# Editing a nanobody against a halobacterial output domain

The surface this nanobody covers is made of helices, a stretch of strand and the loops beside them, with greasy side chains lying next to exposed backbone. It belongs to a Halobacterial output domain-containing protein from Halorubraceae.

Target sequence: MSKYSVQIVRRVAEKEGVHPTELDDTLGDVVDPDALDQLMMSLERNQRDSVGALRFEFCGYTARVSAAGDIDIQ

Starting nanobody: QVQLQESGGGLVQAGGSLRLSCAASGRTISTYDMGWFRQAPGKEREFVAAINSNGKLVIDADSVKGRFAISRDNAKNTVYLQMNSLKPEDTAVYYCAAKEAGEFNLAPSNIDYWGQGTQVTVSS

Structure prediction before any mutation:
């Protein structure tokens, strides 16, 4: 399991008050965990001229991952 | 071949809102990652936002975070950019961009199709 996917699943499970295996939705249905790591590496490489953040919906939460690797779940 | 036509640009006061549309023709955009770029006079074309082919992933530039929202409607073959809380710094020609889906990584050098552009002017 990738670095980002583990953190995202854990944070969402914490907000739901459940174990990660008890989440109703699967992160892999939104984004391939390995593809997520490759995407974030690409965003980090392009930081010199512009900076962006990845955003998607998972389990009713909005996940945001900055080019610096910071994860925010709202 | 895909042809992209932007609309919705115009003159607006700072703090205002605009919604840009990008109508695609020639092919369905359902297999394309779509994006918006902008270019102010004397500056390089700048990434604004992107949305992947199935609409589940979005990337938006830090300069527009919380103010702009990209969306797509594959049934209407159209991409949108909702622009809120507009600032004079947002003044630019806005371009719709399409890249065949793959790695979700839109840059000017890897865009397959560009629109003609629509002018957005934000006055103070």
């Amino acid at each position: 399991m990738s670095k980002y996917s583990v953190q995202i699943v854990r944070r969402v499970a914490e907000k739901e008050g459940v174990h990660p295996t008890e989440l109703d939705d699967t992160l892999g249905d939104v984004v391939d965990p390995d593809a997520l790591d490759q995407l974030m590496m690409s965003l980090e490489r392009n930081q010199r001229d512009s900076v962006g953040a990845l955003r998607f919906e998972f389990c009713g939460y909005t996940a945001r991952v900055s080019a610096a690797g910071d994860i925010d779940i709202q | 071949q895909v042809q992209l036509q932007e609309s919705g640009g115009g003159l607006v006061q700072a703090g205002g809102s605009l919604r840009l549309s990008c109508a695609a023709s020639g092919r369905t955009i359902s297999t394309y990652d779509m994006g918006w770029f902008r270019q102010a006079p004397g500056k390089e074309r700048e990434f604004v936002a992107a949305i992947n082919s199935n609409g589940k992933l979005v990337i938006d530039a830090d300069s527009v975070k919380g103010r702009f929202a990209i969306s797509r409607d594959n049934a209407k073959n159209t991409v949108y950019l909702q622009m809120n809380s507009l600032k004079p710094e947002d003044t630019a020609v806005y371009y719709c961009a399409a890249k065949e889906a793959g790695e979700f990584n839109l840059a000017p050098s890897n865009i397959d199709y560009w629109g003609q552009g629509t002018q957005v002017t934000v006055s103070s």

Nothing here is measured in a lab: the structures and the outcomes are all computed. Residues are numbered sequentially along each chain, without an antibody numbering scheme.

At the start, the binder's CDR2 loop runs along the target's strand, while CDR3 reaches toward a helix. Every edit is to the binder, and each mutant is built on the running best and compared with it.

## 1. K56V/L57F/V58A

In CDR2, K56 rests on target V30 and hydrogen-bonds to D29's backbone. L57 lies against target V31, L54 and F56, and V58 rests on target R55, pairing with its backbone. Is the mutant predicted to attach better?

No, less well. F57 adds target L36 and L39, and A58 keeps its contacts, but V56 only grazes the surface. The lost bond to D29 may outweigh the extra packing.

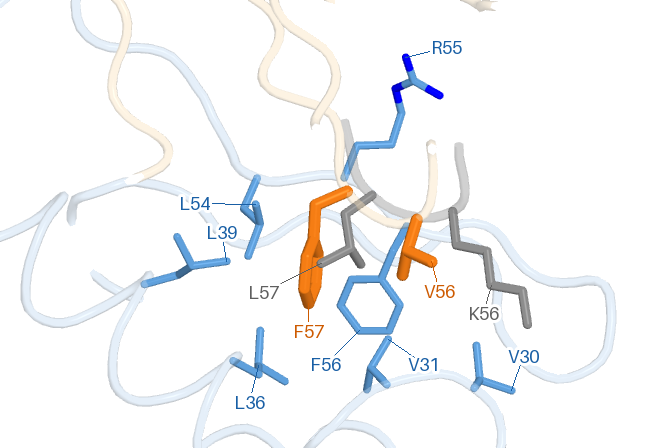
L57F and K56V near target V30, V31, L54 and F56, with old side chains gray, new ones orange and target residues blue. In every panel, a dashed line is a polar contact in that particular model; only those that persist from model to model count as bonds in the text.

## 2. V58Y/I59V/F104Y

V58 pairs with target R55, I59 sits against target L43 and L54, and F104 in CDR3 brushes target L39. True or false: the mutant and the running best bind about equally in the model?

False; the mutant does far worse and has no reliable placement. Shortening I59 could loosen its hydrophobic packing, but either tyrosine could also be responsible.

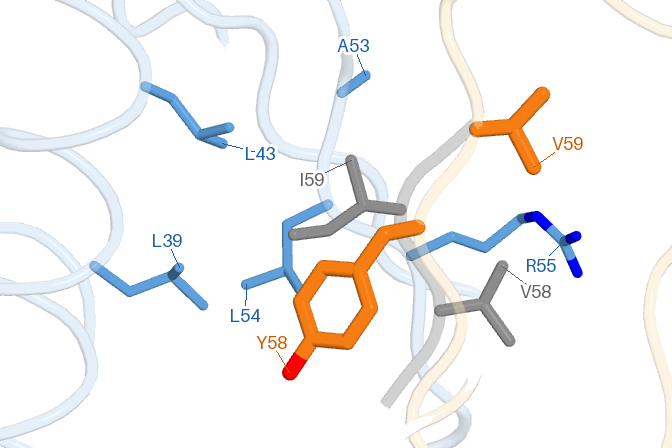
V58Y and I59V, laid onto the earlier design's pose, near target L43, L54 and R55.

## 3. F104Y/N105P

F104 lightly touches target L39, and N105 hydrogen-bonds to target S42. Does this mutant bind more tightly in the prediction?

No, it is far weaker, with an uncertain pose. Proline may distort CDR3, or the tyrosine hydroxyl may suit the greasy helix poorly.

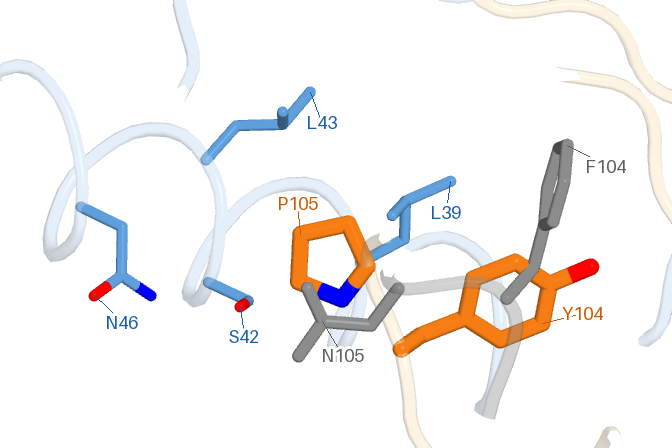
N105P and F104Y near target L39, S42 and L43.

## 4. N105V/A107V

N105 bonds to target S42, while A107 has no lasting contact. With valine at both CDR3 positions, is the binder expected to attach better?

Yes, it is. V105 skims target L39, S42, L43 and N46, and V107 skims S50. Binder E103 takes over the bond to S42, and binder I59 gains target G52. Such light valine contacts suggest the benefit comes from how the loop settles. Both edits carry forward into the new running best.

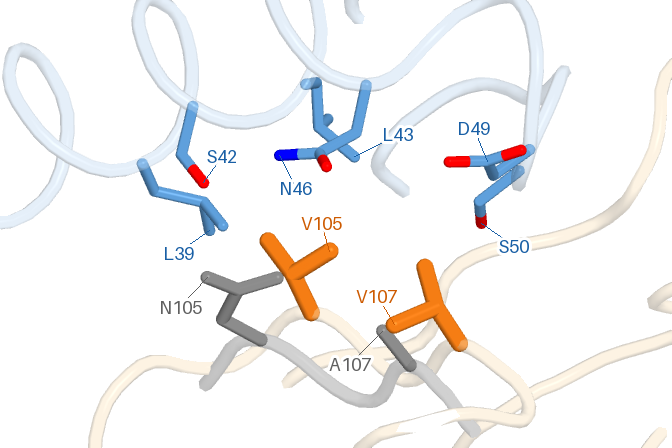
N105V and A107V near target L39, S42, L43 and S50.

## 5. L57Y/V105Y/L106I

L57 nestles against target V31, L54 and F56, V105 skims the helix around target S42, and L106 grazes target S50. Would it be true to call predicted binding about equal?

No; it is far worse, and the model cannot place the mutant with confidence. The tyrosines may crowd the interface, though none of the edits is tested alone.

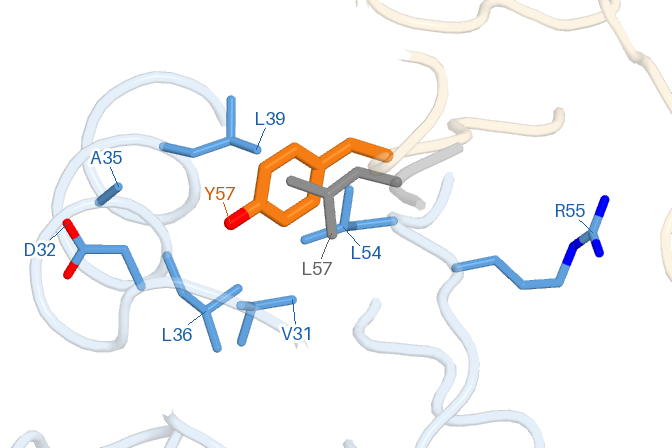
L57Y near target V31, L36, L39 and L54.

## 6. V58I/E103Q/L106I

V58 rests on and pairs with target R55, E103 bonds to target S42, and L106 grazes target S50. Is computed binding tighter than for the running best?

Yes, it is tighter. I58 keeps the backbone pairing, Q103 leaves S42, and I106 settles against target L39 and V51. Binder I59 loses target G52, but binder N52 now bonds to the backbone of target V30, and N54 to that of D29 and V30.

The added packing and hydrogen bonds plausibly explain the gain together. L106I also appears in mutant 5, so it is no guarantee by itself. All three edits join the running best.

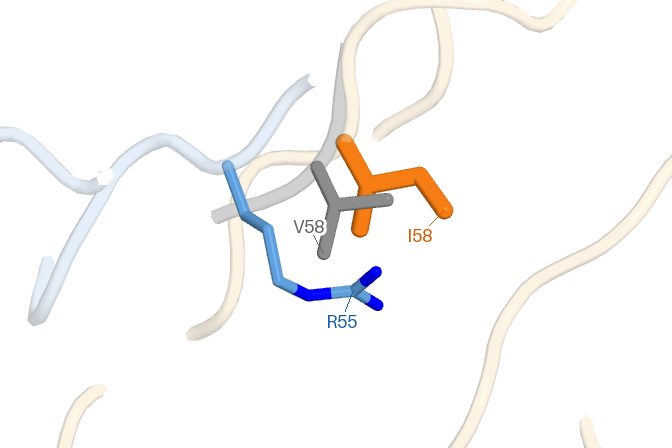
V58I beside target R55.

## 7. N54S/K56R/L57I

N54 bonds to the backbone of target D29 and V30, K56 leans on V30, and L57 covers target V31 and F56. Does the model have this mutant attaching better?

No, far less well, with no dependable pose. These look like mild swaps, but serine may be too short for asparagine's bonds, and isoleucine branches at a different point from leucine.

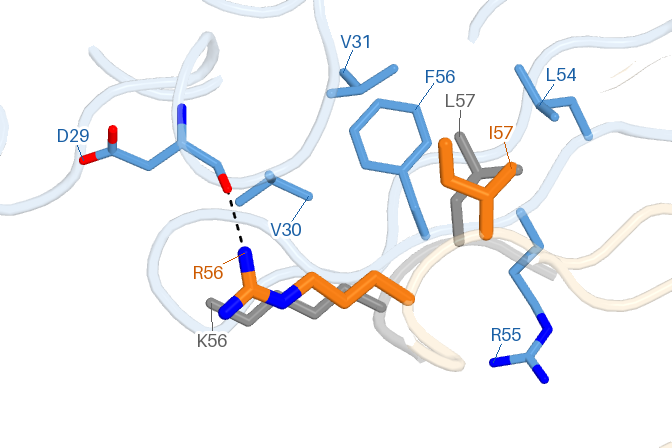
K56R and L57I near target D29, V30, V31 and F56.

## 8. I58T/I59Y

I58 pairs with the backbone of target R55, and I59 rests on target L54. True or false: predicted binding stays about the same?

False; it is much worse. T58 keeps the pairing and Y59 spreads across target L43, G52, A53 and L54, but the binder shifts. Despite new contacts elsewhere, binder F47 leaves target V51, N52 loses its bond to V30, and N54 its bond to D29. The larger ring may gain its contacts by displacing the rest of the interface.

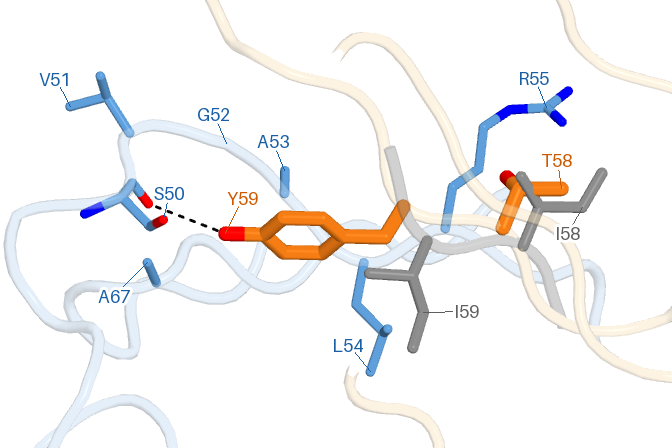
I59Y and I58T near target G52, A53, L54 and R55.

## 9. L57F/I59N/G102S

L57 covers target V31 and F56, I59 rests on target L54, and G102 in CDR3 just reaches target A35. Is the modelled grip tighter?

No, it is far weaker, and no convincing pose emerges. Putting a polar asparagine against L54 is one plausible cost, though the other edits may contribute.

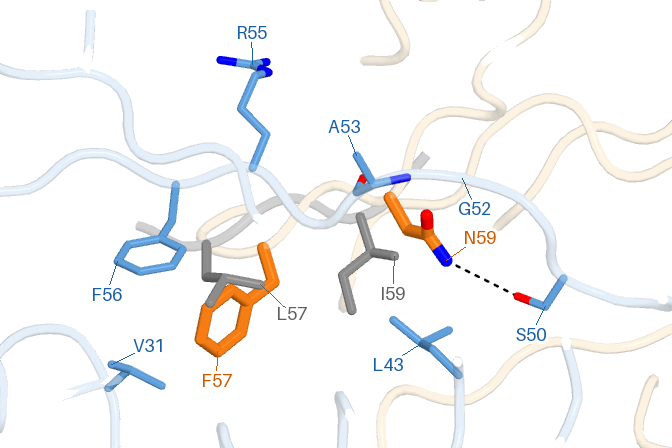
L57F and I59N near target V31, L43 and F56.

## 10. K56L/I106F

K56 leans on target V30, and I106 fits against target L39 and V51. Is the binder predicted to attach better after these edits?

No, much less well. L56 still touches V30, but F106 makes no stable contact, and the hydrogen bonds from binder N52 and N54 disappear. The ring may not fit where isoleucine does.

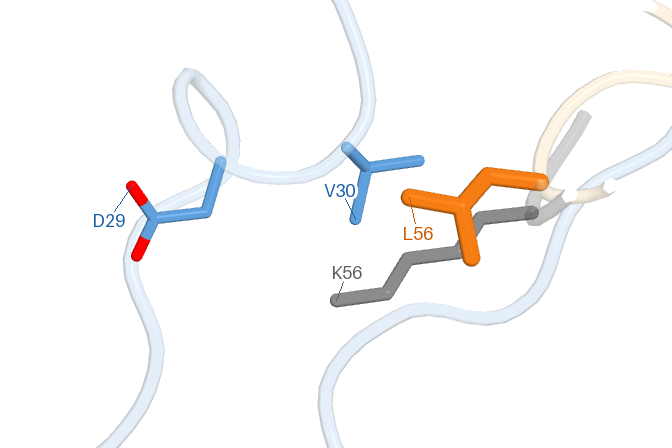
K56L near target D29 and V30.

## 11. N54D/L57Q/I58Y

N54 bonds to the backbone of target D29 and V30, L57 covers target V31 and F56, and I58 pairs with target R55. Is it true that computed binding is about equal?

No; it is far worse, with the pose unresolved. Aspartate cannot donate side-chain hydrogen bonds and brings negative charge near target D29, while glutamine puts a polar group on a greasy patch. Either could hurt, as could the bulk of Y58.

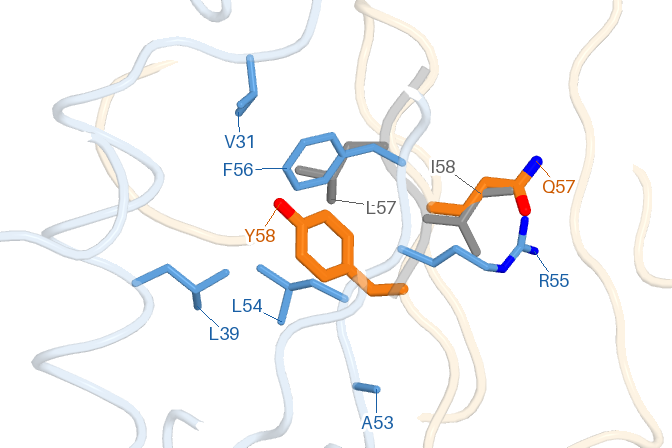
I58Y and L57Q, laid onto the earlier design's pose, near target V31, R55 and F56.

## 12. N52Q/I58L/G102N

N52 bonds to the backbone of target V30, I58 pairs with target R55, and G102 brushes target A35. Is tighter binding expected?

No, far weaker binding. L58 keeps the pairing and rests on R55, but neither Q52 nor N102 holds a contact. Binder N54 loses its bonds and F104 leaves target V31. The longer amide at 52 may miss its partner, or replacing glycine may reshape CDR3.

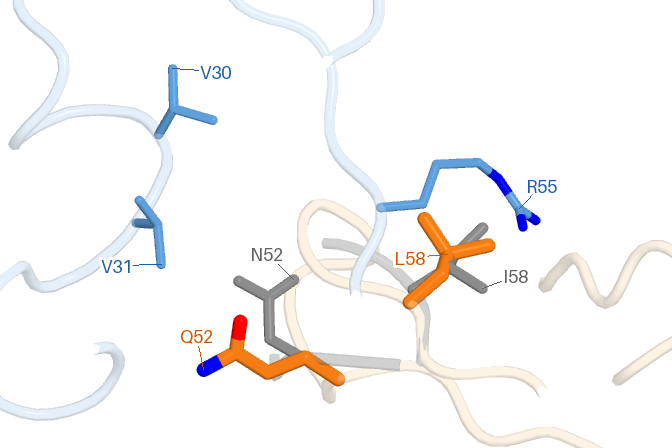
I58L and N52Q near target V30, V31 and R55.

## 13. N52S/I58T/I59Y

N52 bonds to target V30, I58 pairs with target R55, and I59 rests on target L54. Does this mutant attach better in the model?

No, far less well. T58 adds a bond to R55, and Y59 reaches from target L43 to L54, bonding to G52's backbone. Yet the binder shifts, as in mutant 8. S52 makes no lasting contact, N54 loses its bonds, and F47 leaves target V51. The new bonds apparently cannot make up for those lost.

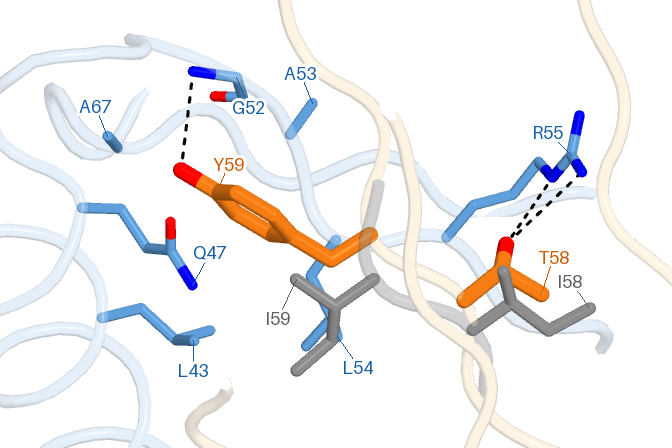
I59Y and I58T near target L43, Q47, G52, L54 and R55.

## 14. L57P/I106T

L57 covers target V31 and F56, and I106 fits against target L39 and V51. True or false: the mutant's predicted binding matches the running best's?

False; it falls far short, without a trustworthy pose. Proline may bend CDR2 beside the strand pairing, and threonine offers the hydrophobic patch a smaller, more polar partner.

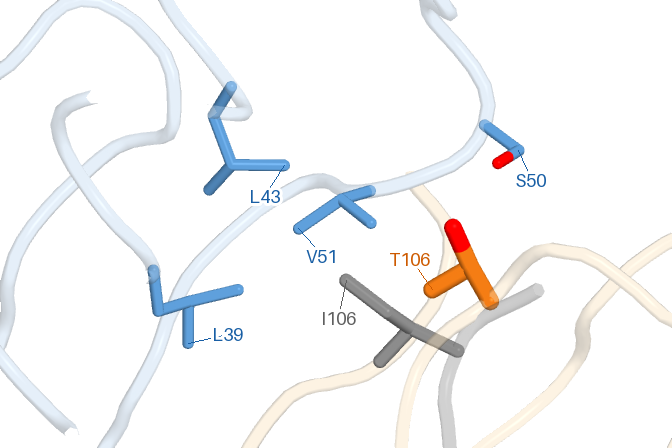
I106T, laid onto the earlier design's pose, near target L39 and V51.

## 15. I58Q/I106W

I58 pairs with target R55, and I106 sits against target L39 and V51. Is this mutant computed to bind more tightly?

No, far more weakly, and its position is uncertain. As with phenylalanine in mutant 10, the ring at 106 may be too bulky, although Q58 cannot be ruled out.

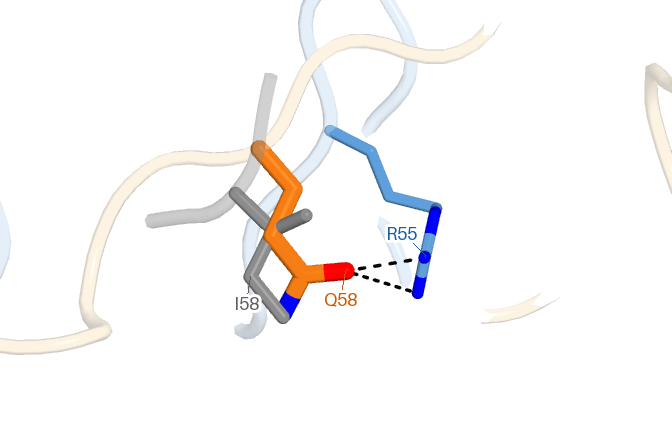
I58Q beside target R55.

## 16. K56R/L57F/G102Y

K56 leans on target V30, L57 covers target V31 and F56, and G102 brushes target A35. Is the binder predicted to attach better?

No, much less well. R56 keeps V30, F57 adds target L36 and L54, and Y102 finds no steady partner. Binder F47 loses target V51, but the contacts alone do not explain so large a drop.

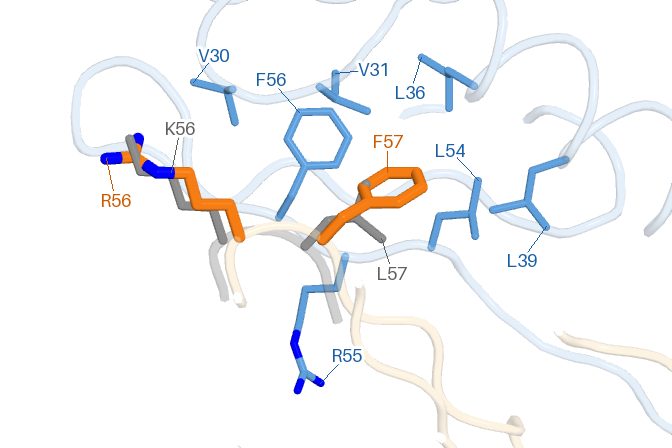
L57F and K56R near target V30, V31, L36, L54 and F56.

## What this target wants

The overall best is mutant 6, which carries V58I/E103Q/N105V/L106I/A107V. It has a confidently modelled interface and is predicted to bind better than the start.

Final nanobody: QVQLQESGGGLVQAGGSLRLSCAASGRTISTYDMGWFRQAPGKEREFVAAINSNGKLIIDADSVKGRFAISRDNAKNTVYLQMNSLKPEDTAVYYCAAKEAGQFVIVPSNIDYWGQGTQVTVSS

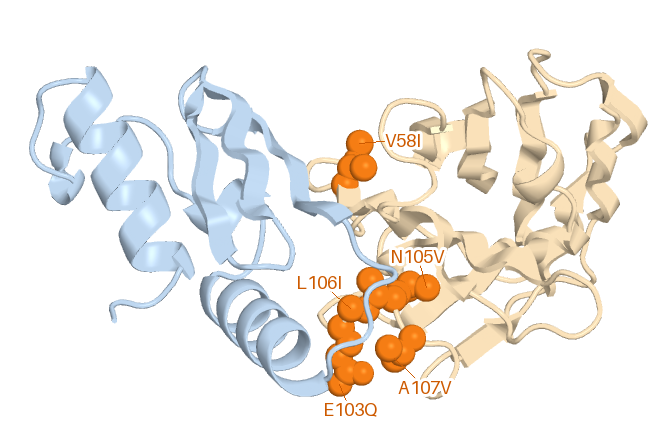
The final complex, target pale blue and binder pale orange, with side chains that differ from the start as orange spheres.

The predictions favor a binder that satisfies the target's exposed backbone. Asparagines at binder 52 and 54 bond to target V30, with N54 also reaching D29, and K56 rests alongside. Binder I58 pairs backbone to backbone with target R55, and framework residues D60 and D62 extend the pairing to target A53, G52 and S50.

They also favor well-fitted hydrophobic side chains: binder L57 on target V31 and F56, I59 on L54, F104 on V31, A35 and L39, I106 on L39 and V51, and framework F47 on V51. Valines at binder 105 and 107 help as a pair.

Because the edits come in groups, the cautions are tentative. The predictions lean against aromatic rings at binder 57, 59 and 106, polar replacements at the hydrophobic positions, prolines at 57 or 105, and changes to N52, N54, K56 or G102. They give little reward for extra contacts that come at the cost of the hydrogen bonds to target D29 and V30.